Target, an aminoglycoside adenylyltransferase from Bacillales: MLIQDEVLYLRPVTPRDAEAIHASVTEPEIRYLTGTHSLFTVEQVRQHIVTCEDDDSRIDFAVCLREDDTMIGEGGIVEIDVANQLAYFRIAMLGMKNTGKGYGTRAVLLAVRYVFDVLKLNRLQLEVYSHNPHAKRSYEKVGFQVEGILREKLLWDGVYSDEIVMSILRKDYEKKGTAQ

Starting nanobody, numbered sequentially along its chain like the target: QVQLVESGGGLVQAGGSLRLSCAASGRTSNNPANGWFRQAPGKEREIVGAINWAIAREYYADSVRGRVTISRDYAQNTVYLQMNSLKPEDTAVYYCAASDRLLKKNIGVLEVYDYWGQGTQVTVSS

This is the structural model for those sequences.
Amino acid sequence: MLIQDEVLYLRPVTPRDAEAIHASVTEPEIRYLTGTHSLFTVEQVRQHIVTCEDDDSRIDFAVCLREDDTMIGEGGIVEIDVANQLAYFRIAMLGMKNTGKGYGTRAVLLAVRYVFDVLKLNRLQLEVYSHNPHAKRSYEKVGFQVEGILREKLLWDGVYSDEIVMSILRKDYEKKGTAQ
Amino acid sequence: QVQLVESGGGLVQAGGSLRLSCAASGRTSNNPANGWFRQAPGKEREIVGAINWAIAREYYADSVRGRVTISRDYAQNTVYLQMNSLKPEDTAVYYCAASDRLLKKNIGVLEVYDYWGQGTQVTVSS
Repeated sequence: MLIQDEVLYLRPVTPRDAEAIHASVTEPEIRYLTGTHSLFTVEQVRQHIVTCEDDDSRIDFAVCLREDDTMIGEGGIVEIDVANQLAYFRIAMLGMKNTGKGYGTRAVLLAVRYVFDVLKLNRLQLEVYSHNPHAKRSYEKVGFQVEGILREKLLWDGVYSDEIVMSILRKDYEKKGTAQ
Repeated sequence: QVQLVESGGGLVQAGGSLRLSCAASGRTSNNPANGWFRQAPGKEREIVGAINWAIAREYYADSVRGRVTISRDYAQNTVYLQMNSLKPEDTAVYYCAASDRLLKKNIGVLEVYDYWGQGTQVTVSS
């Protein structure tokens, strides 16, 4: 248990999660939204999880429903830099079936609370592609702000998208307070 | 650079309690992992307990399990070791340790800690 609210909790990812994560990252829409060109086997996913368990610069988590422990998402606080009090963030719902239900925004808020209240960092950064405006709106609702745009950073099926750099600072988090 | 200073040591009778403090200075953030170690005369330094605050993982040596608790006051940047039911074999110099790394594994291993205090003496009389 890393952190929870009344609906969701975050827990460390384990190798037993590999099948669920693999099923999600093979869905074409998930791949498109996250800009994932690489194809992975279940064993490659499992080995990545094992490698990440040994990596002291990151914390990888599963997003779970408190009601029945169903895993509905996964993410990571990565490239944790304690000296500069910053980290990078990624998150994805497991499959399109878990999107559009408000869980994503709630999970992002939980991760932000973990970063500022537990890890005591100052800055959290993420990148989101311009073809994923729903995710960008979710980040904005939590308090992330655009810092820059990397033009035409992704090519997908002959169409270019920008990579949008967003961040949230401790002072922004403290000013807004925690919505849940 | 982190500087650690232990305090709260002293003489206590067997069965008594004592709380050690570890004040950190020289930085603006809390360490993600802290450990307490001890060294009796003629013995090697050994783990007492350690905690990883980020993932809420605790480790306590079998010799002290159930008798000690590690806690933190974030506002004062101070880590505590509460020791209860003290025994003469708990007599040692106690050291606090900290790391800037998460130490998701191996939090009871002496070699992974980069910052150490100078120690505080605990003497438990029979």

The site has a polar side and a largely nonpolar one. In the starting model, the binder's CDR3 meets the target's Cys52 to Ile59 stretch, which includes the acidic run Asp54, Asp55 and Asp56, and also touches target Val82. CDR1 lies by target Val82 and Gln85, CDR2 by target Leu2 and Tyr114, and the framework reaches target Lys120. All structures and binding changes here are computed, and none has been checked by experiment.

The first mutant is A54V in CDR2, where the alanine's backbone hydrogen-bonds to target Tyr114. Predicted affinity is lower, and the starting design stays the running best. The mutant has no reliable placement on the target, so the contacts cannot say why valine costs something in this background.

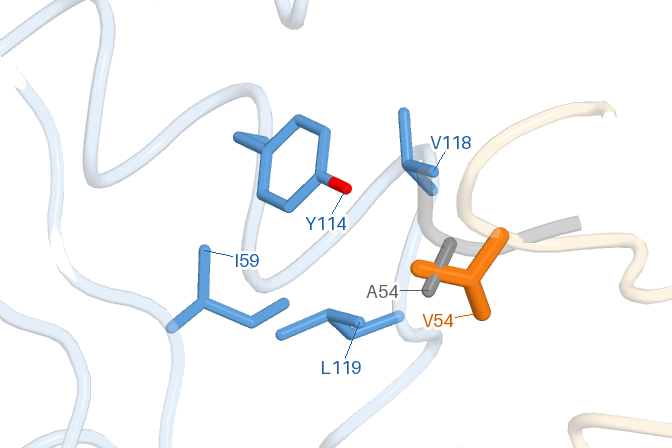
A54V beside target Ile59, Tyr114, Val118 and Leu119, with the old side chain gray, the new one orange and target residues blue. In every panel, a dashed line is a polar contact in that particular model; the description keeps to bonds found in a majority of the models.

N30I changes a CDR1 asparagine that only grazes target Lys120. The modelled interaction gets stronger, making this the running best. Ile30 rests against that lysine, and binder Leu102 gains a backbone-to-backbone hydrogen bond with target Asp56. Lysine has a hydrocarbon stem beneath its charged tip, which probably suits isoleucine better than a polar amide.

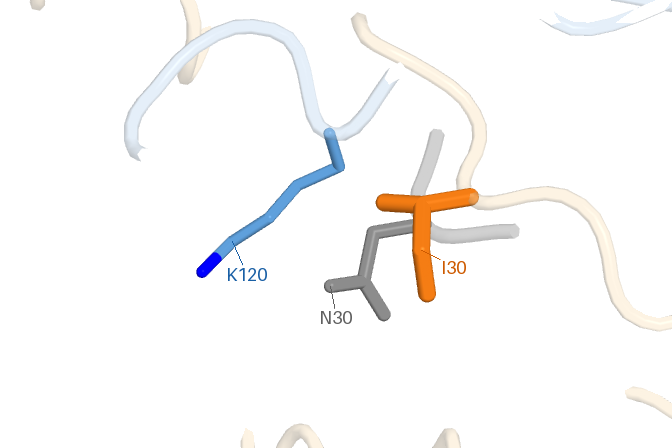
N30I with target Lys120.

Next, A54V is paired with D100Q. The alanine has its backbone bond to target Tyr114, and the CDR3 aspartate lies against target Val82. Predicted affinity falls sharply, and both mutations are dropped. No dependable complex emerges, and since A54V was already unfavorable alone, the loss cannot be pinned on the glutamine.

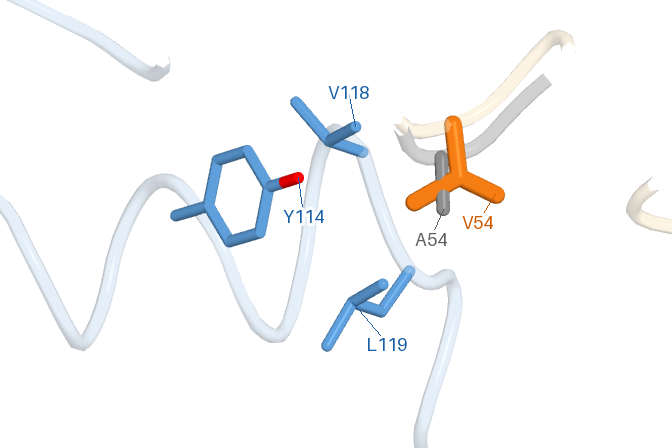
A54V near target Tyr114, Val118 and Leu119.

A54K, I55E and L102R put charges into CDR2 and CDR3. Binder Ala54 bonds to target Tyr114, binder Ile55 brushes target Leu2, Ile59 and Tyr114, and binder Leu102 sits against target Asp56 and Ile59, with a backbone bond to the former. The modelled interaction is much weaker, so the N30I design stays. The binding mode becomes uncertain. Burying charges against nonpolar groups is a plausible cause, though no one mutation is isolated.

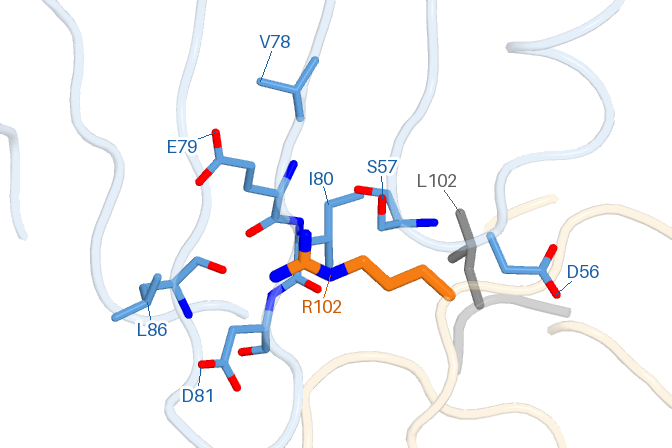
L102R laid onto the earlier design's pose, near target Asp56, Ser57, Glu79, Ile80 and Asp81.

Now N31I and P32W in CDR1 come together with A54V. Asn31 has no lasting target contact, Pro32 touches target Val82, and Ala54 has its bond to target Tyr114. Predicted affinity is higher, and all three enter the running best.

Trp32 spreads across target Ile80, Val82 and Leu119 and hydrogen-bonds to the Leu119 backbone. Val54 keeps the Tyr114 bond and adds contact with target Val118 and Leu119, while Ile31 stays clear of the target. Framework Tyr74 gains a hydrogen bond to target Lys120. In exchange, binder Ser29 leaves target Gln85, and the contacts gained with N30I disappear. My reading is that tryptophan and valine cover the hydrophobic patch together, which could explain why valine fares differently here, but the credit belongs to the set.

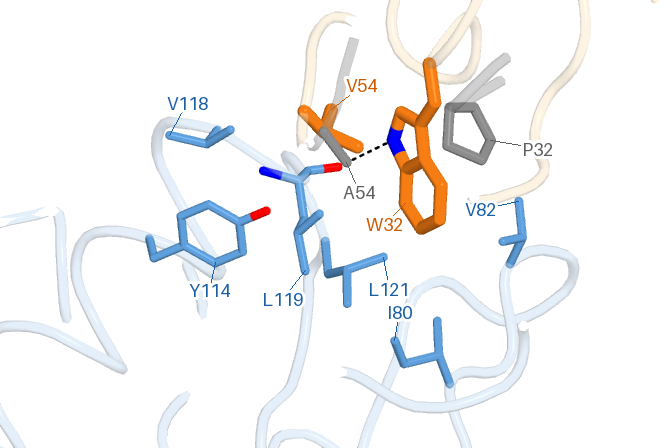
A54V and P32W with target Ile80, Val82, Tyr114, Val118, Leu119 and Leu121.

V54G and D100S shrink two side chains: the valine against target Val118 and Leu119, and the aspartate against target Val82. A large drop in predicted affinity follows, and neither is kept. The model cannot place this mutant convincingly. Glycine would remove the valine's hydrophobic contact and loosen the loop, although the serine may also contribute.

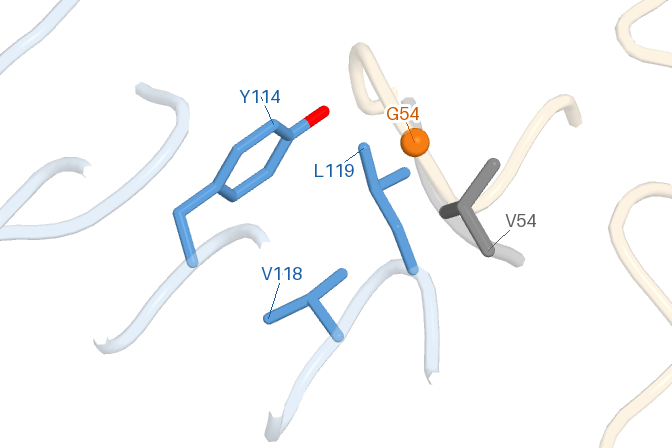
V54G near target Tyr114, Val118 and Leu119.

A56N in CDR2 and V112E in CDR3 alter residues with no steady contact to the target. The pair strengthens the modelled interaction and joins the running best. Asn56 hydrogen-bonds to the backbone of target Met1, and neighboring binder Ile55 settles against target Ile59, while binder Tyr74 loses its packing against target Lys120. Glu112 still has no partner. An amide suits an exposed backbone, so the asparagine is the more obvious explanation, but it is not tested alone.

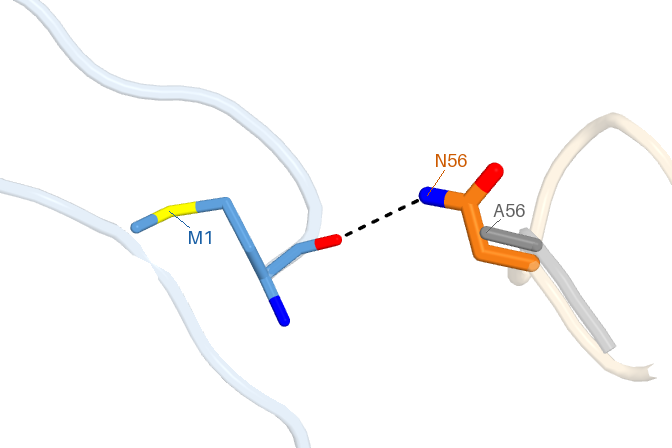
A56N with target Met1.

The next mutant combines W32I and D100T. The tryptophan covers target Ile80, Val82 and Leu119 and bonds to the Leu119 backbone, while the aspartate touches Val82. Predicted affinity is far lower, leaving the running best unchanged. There is no trustworthy structure to inspect. Isoleucine offers neither the broad ring nor its hydrogen-bonding NH, a likely cost, though the threonine's share is unknown.

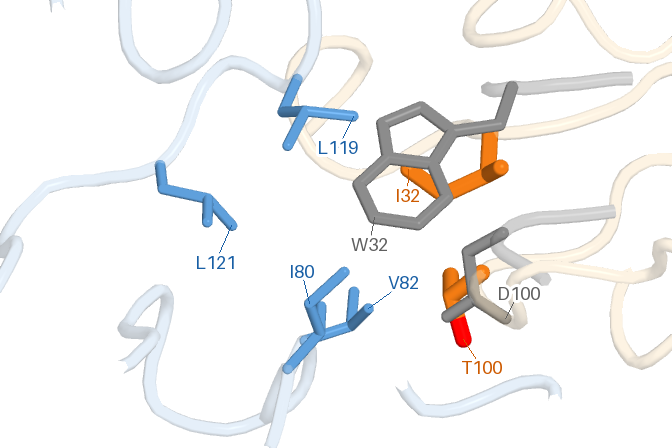
W32I and D100T near target Ile80, Val82, Leu119 and Leu121.

L102W and L103F make adjacent CDR3 leucines aromatic. Leu102 lies against target Asp56 and Ile59, and the backbone of Leu103 bonds to target Asp56. The modelled interaction weakens greatly, and the leucines stay. The complex is no longer well defined, perhaps because bulky rings crowd a loop that must approach closely to make backbone bonds.

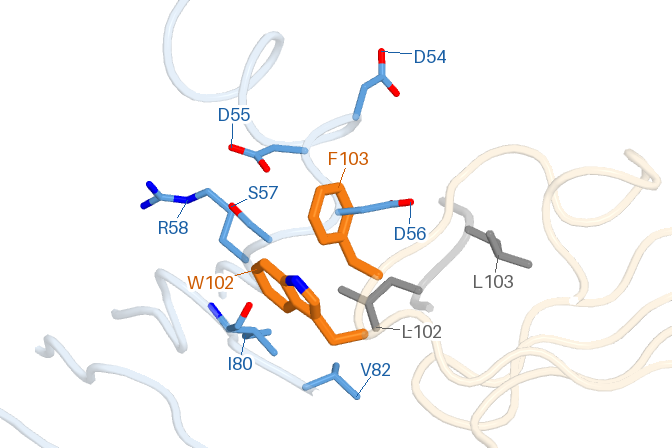
L102W and L103F laid onto the earlier design's pose, near target Asp54 to Arg58, Ile80 and Val82.

D100Q and L103M replace the aspartate on target Val82 and the leucine whose backbone bonds to target Asp56. Here predicted affinity rises, and both are carried forward. Gln100 and Met103 keep those same contacts. Meanwhile binder Trp32 loses touch with target Ile80, and binder Glu112 comes near the like-charged target Asp56, so the contacts do not really explain the gain. A neutral residue beside Val82 may help, but the earlier mutants with glutamine, serine or threonine there, each alongside another mutation, all lost ground.

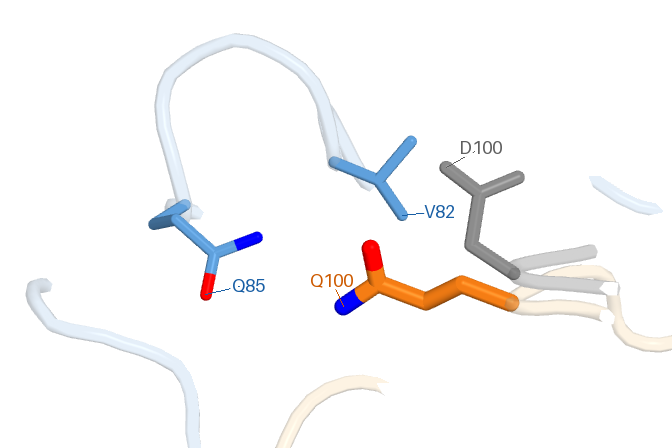
D100Q with target Val82 and Gln85.

I55M changes the CDR2 isoleucine nestled against target Leu2 and Ile59. The modelled interaction gets weaker, so isoleucine is retained. Methionine reaches the same residues, but binder Lys104 loses its packing against target Asp55. The branched, less flexible isoleucine may hold the interface more steadily, though the link to that CDR3 contact is unclear.

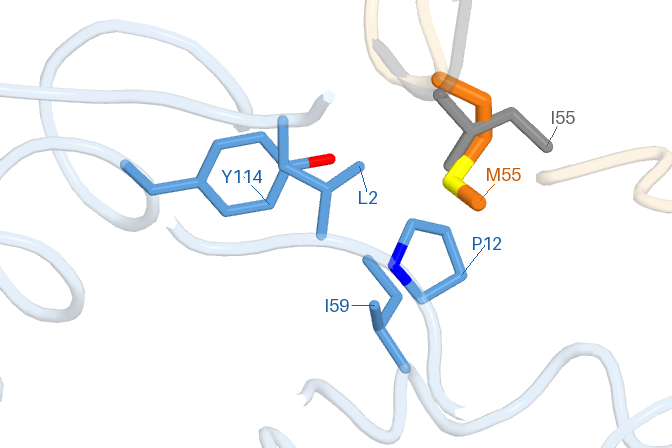
I55M with target Leu2, Pro12, Ile59 and Tyr114.

V54M lengthens the side chain that meets target Val118 and Leu119, at the position whose backbone bonds to target Tyr114. This lowers predicted affinity a great deal, and valine stays. No credible arrangement is found. Methionine is also hydrophobic, so the likely issue is fit: a backbone held near Tyr114 may leave little room for a long side chain.

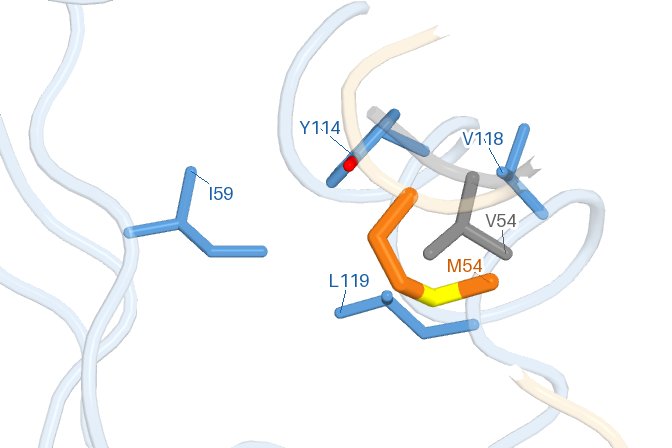
V54M near target Ile59, Tyr114, Val118 and Leu119.

L102R, K104H and K105R rework the CDR3 segment facing the acidic run. Leu102 touches target Asp56 and Ile59, and Lys105 rests on target Asp54. Lys104 hydrogen-bonds to the backbones of target Cys52, Asp55 and Arg58, lies along Asp55, and bonds to Asp56 through its own backbone. The result is a much weaker modelled interaction, and nothing is adopted. The placement turns unreliable. Histidine probably cannot match lysine's reach to those backbone carbonyls, but either arginine could also be responsible.

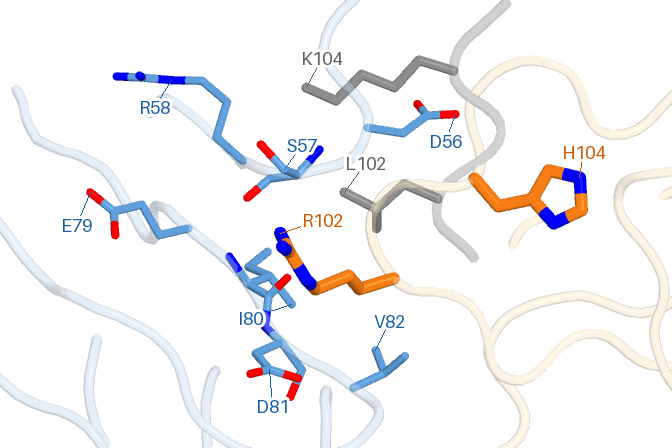
L102R and K104H laid onto the earlier design's pose, near target Asp56, Ser57, Arg58, Glu79, Ile80, Asp81 and Val82.

V54D swaps the valine beside target Tyr114, Val118 and Leu119 for an acid of similar size. Predicted affinity drops steeply, and the running best stands. The mutant finds no convincing position. A carboxylate would presumably have to shed water against this nonpolar patch without a compensating charge.

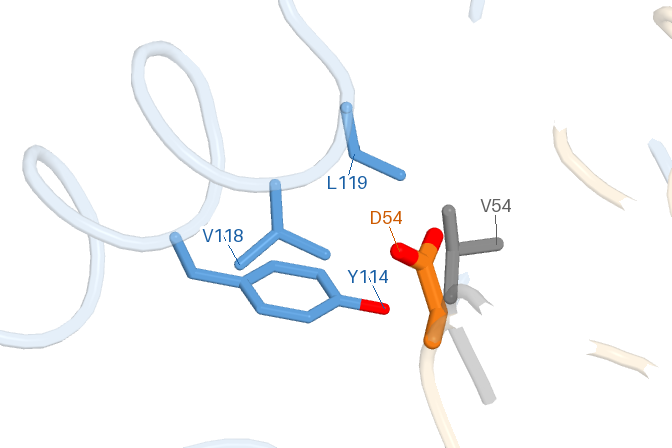
V54D laid onto the earlier design's pose, near target Tyr114, Val118 and Leu119.

N56D and N106Y change the CDR2 asparagine bonded to the backbone of target Met1 and a CDR3 asparagine that just skims target Asp56. With these the modelled interaction is far weaker, so both asparagines remain. The structure is too uncertain to read. Aspartate lacks the amide's hydrogen-bond donor, and tyrosine adds bulk near the acidic loop, so either could be the cause.

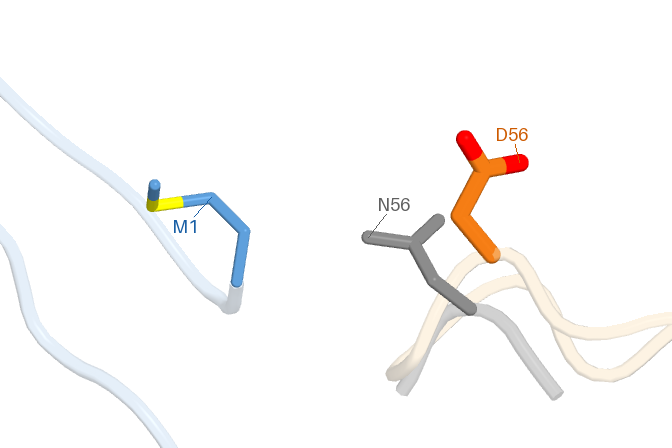
N56D laid onto the earlier design's pose, near target Met1.

L102F alone replaces the leucine lying against target Asp56 and Ile59. Predicted affinity is much lower, and leucine is kept. Again no firm binding mode appears, but this time the loss belongs to one position. A space shaped for leucine, too tight for a ring, would also fit the earlier tryptophan and arginine mutants.

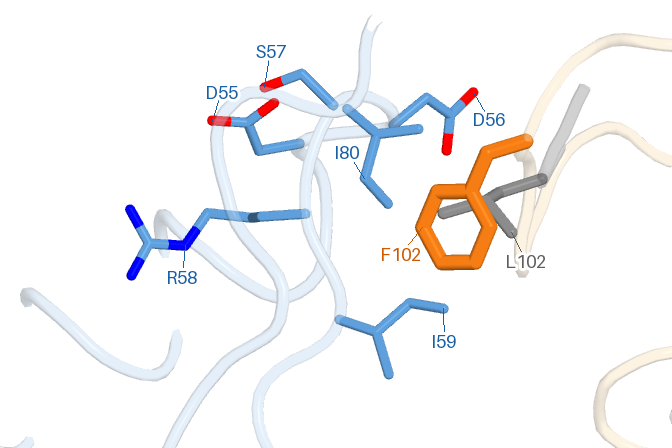
L102F laid onto the earlier design's pose, near target Asp55 to Ile59 and Ile80.

The best design overall is the one reached with D100Q and L103M, which also carries N30I, N31I, P32W, A54V, A56N and V112E. Its interface is modelled with confidence, and its predicted affinity is far higher than the starting design's.

Final sequence: QVQLVESGGGLVQAGGSLRLSCAASGRTSIIWANGWFRQAPGKEREIVGAINWVINREYYADSVRGRVTISRDYAQNTVYLQMNSLKPEDTAVYYCAASQRLMKKNIGVLEEYDYWGQGTQVTVSS

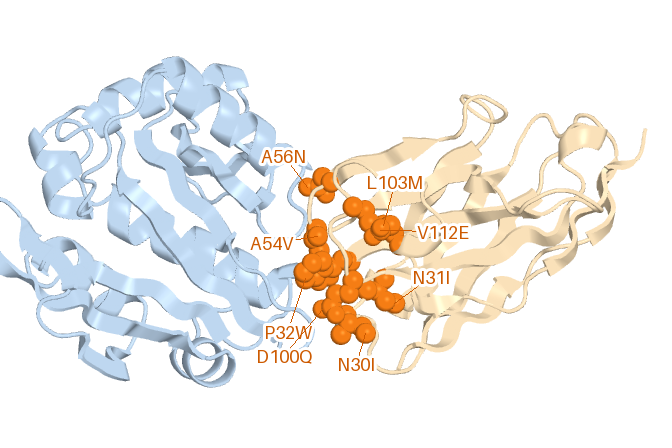
The whole final complex, with the target pale blue, the binder pale orange and the side chains that differ from the start as orange spheres.

For this target, the predictions favor a binder that covers the hydrophobic patch while gripping the backbone around the acidic run. On the patch, that means a broad ring with a hydrogen-bond donor, Trp32, over target Val82 and Leu119, and a compact nonpolar Val54 against target Val118 and Leu119, its backbone bonded to target Tyr114. That valine is favored only once Ile31 and Trp32 are present. Branched Ile55 suits target Leu2 and Ile59, and the amide of binder Asn56 can reach the backbone of target Met1.

In CDR3, the favored arrangement is Leu102 against target Asp56 and Ile59, a long Lys104 reaching the backbone of target Cys52, Asp55 and Arg58, and Lys105 beside target Asp54. Gln100 and Met103 are supported only as a pair. The clearest things to avoid, going by the single mutations, are a long or acidic side chain at binder position 54, methionine at 55 and an aromatic ring at 102.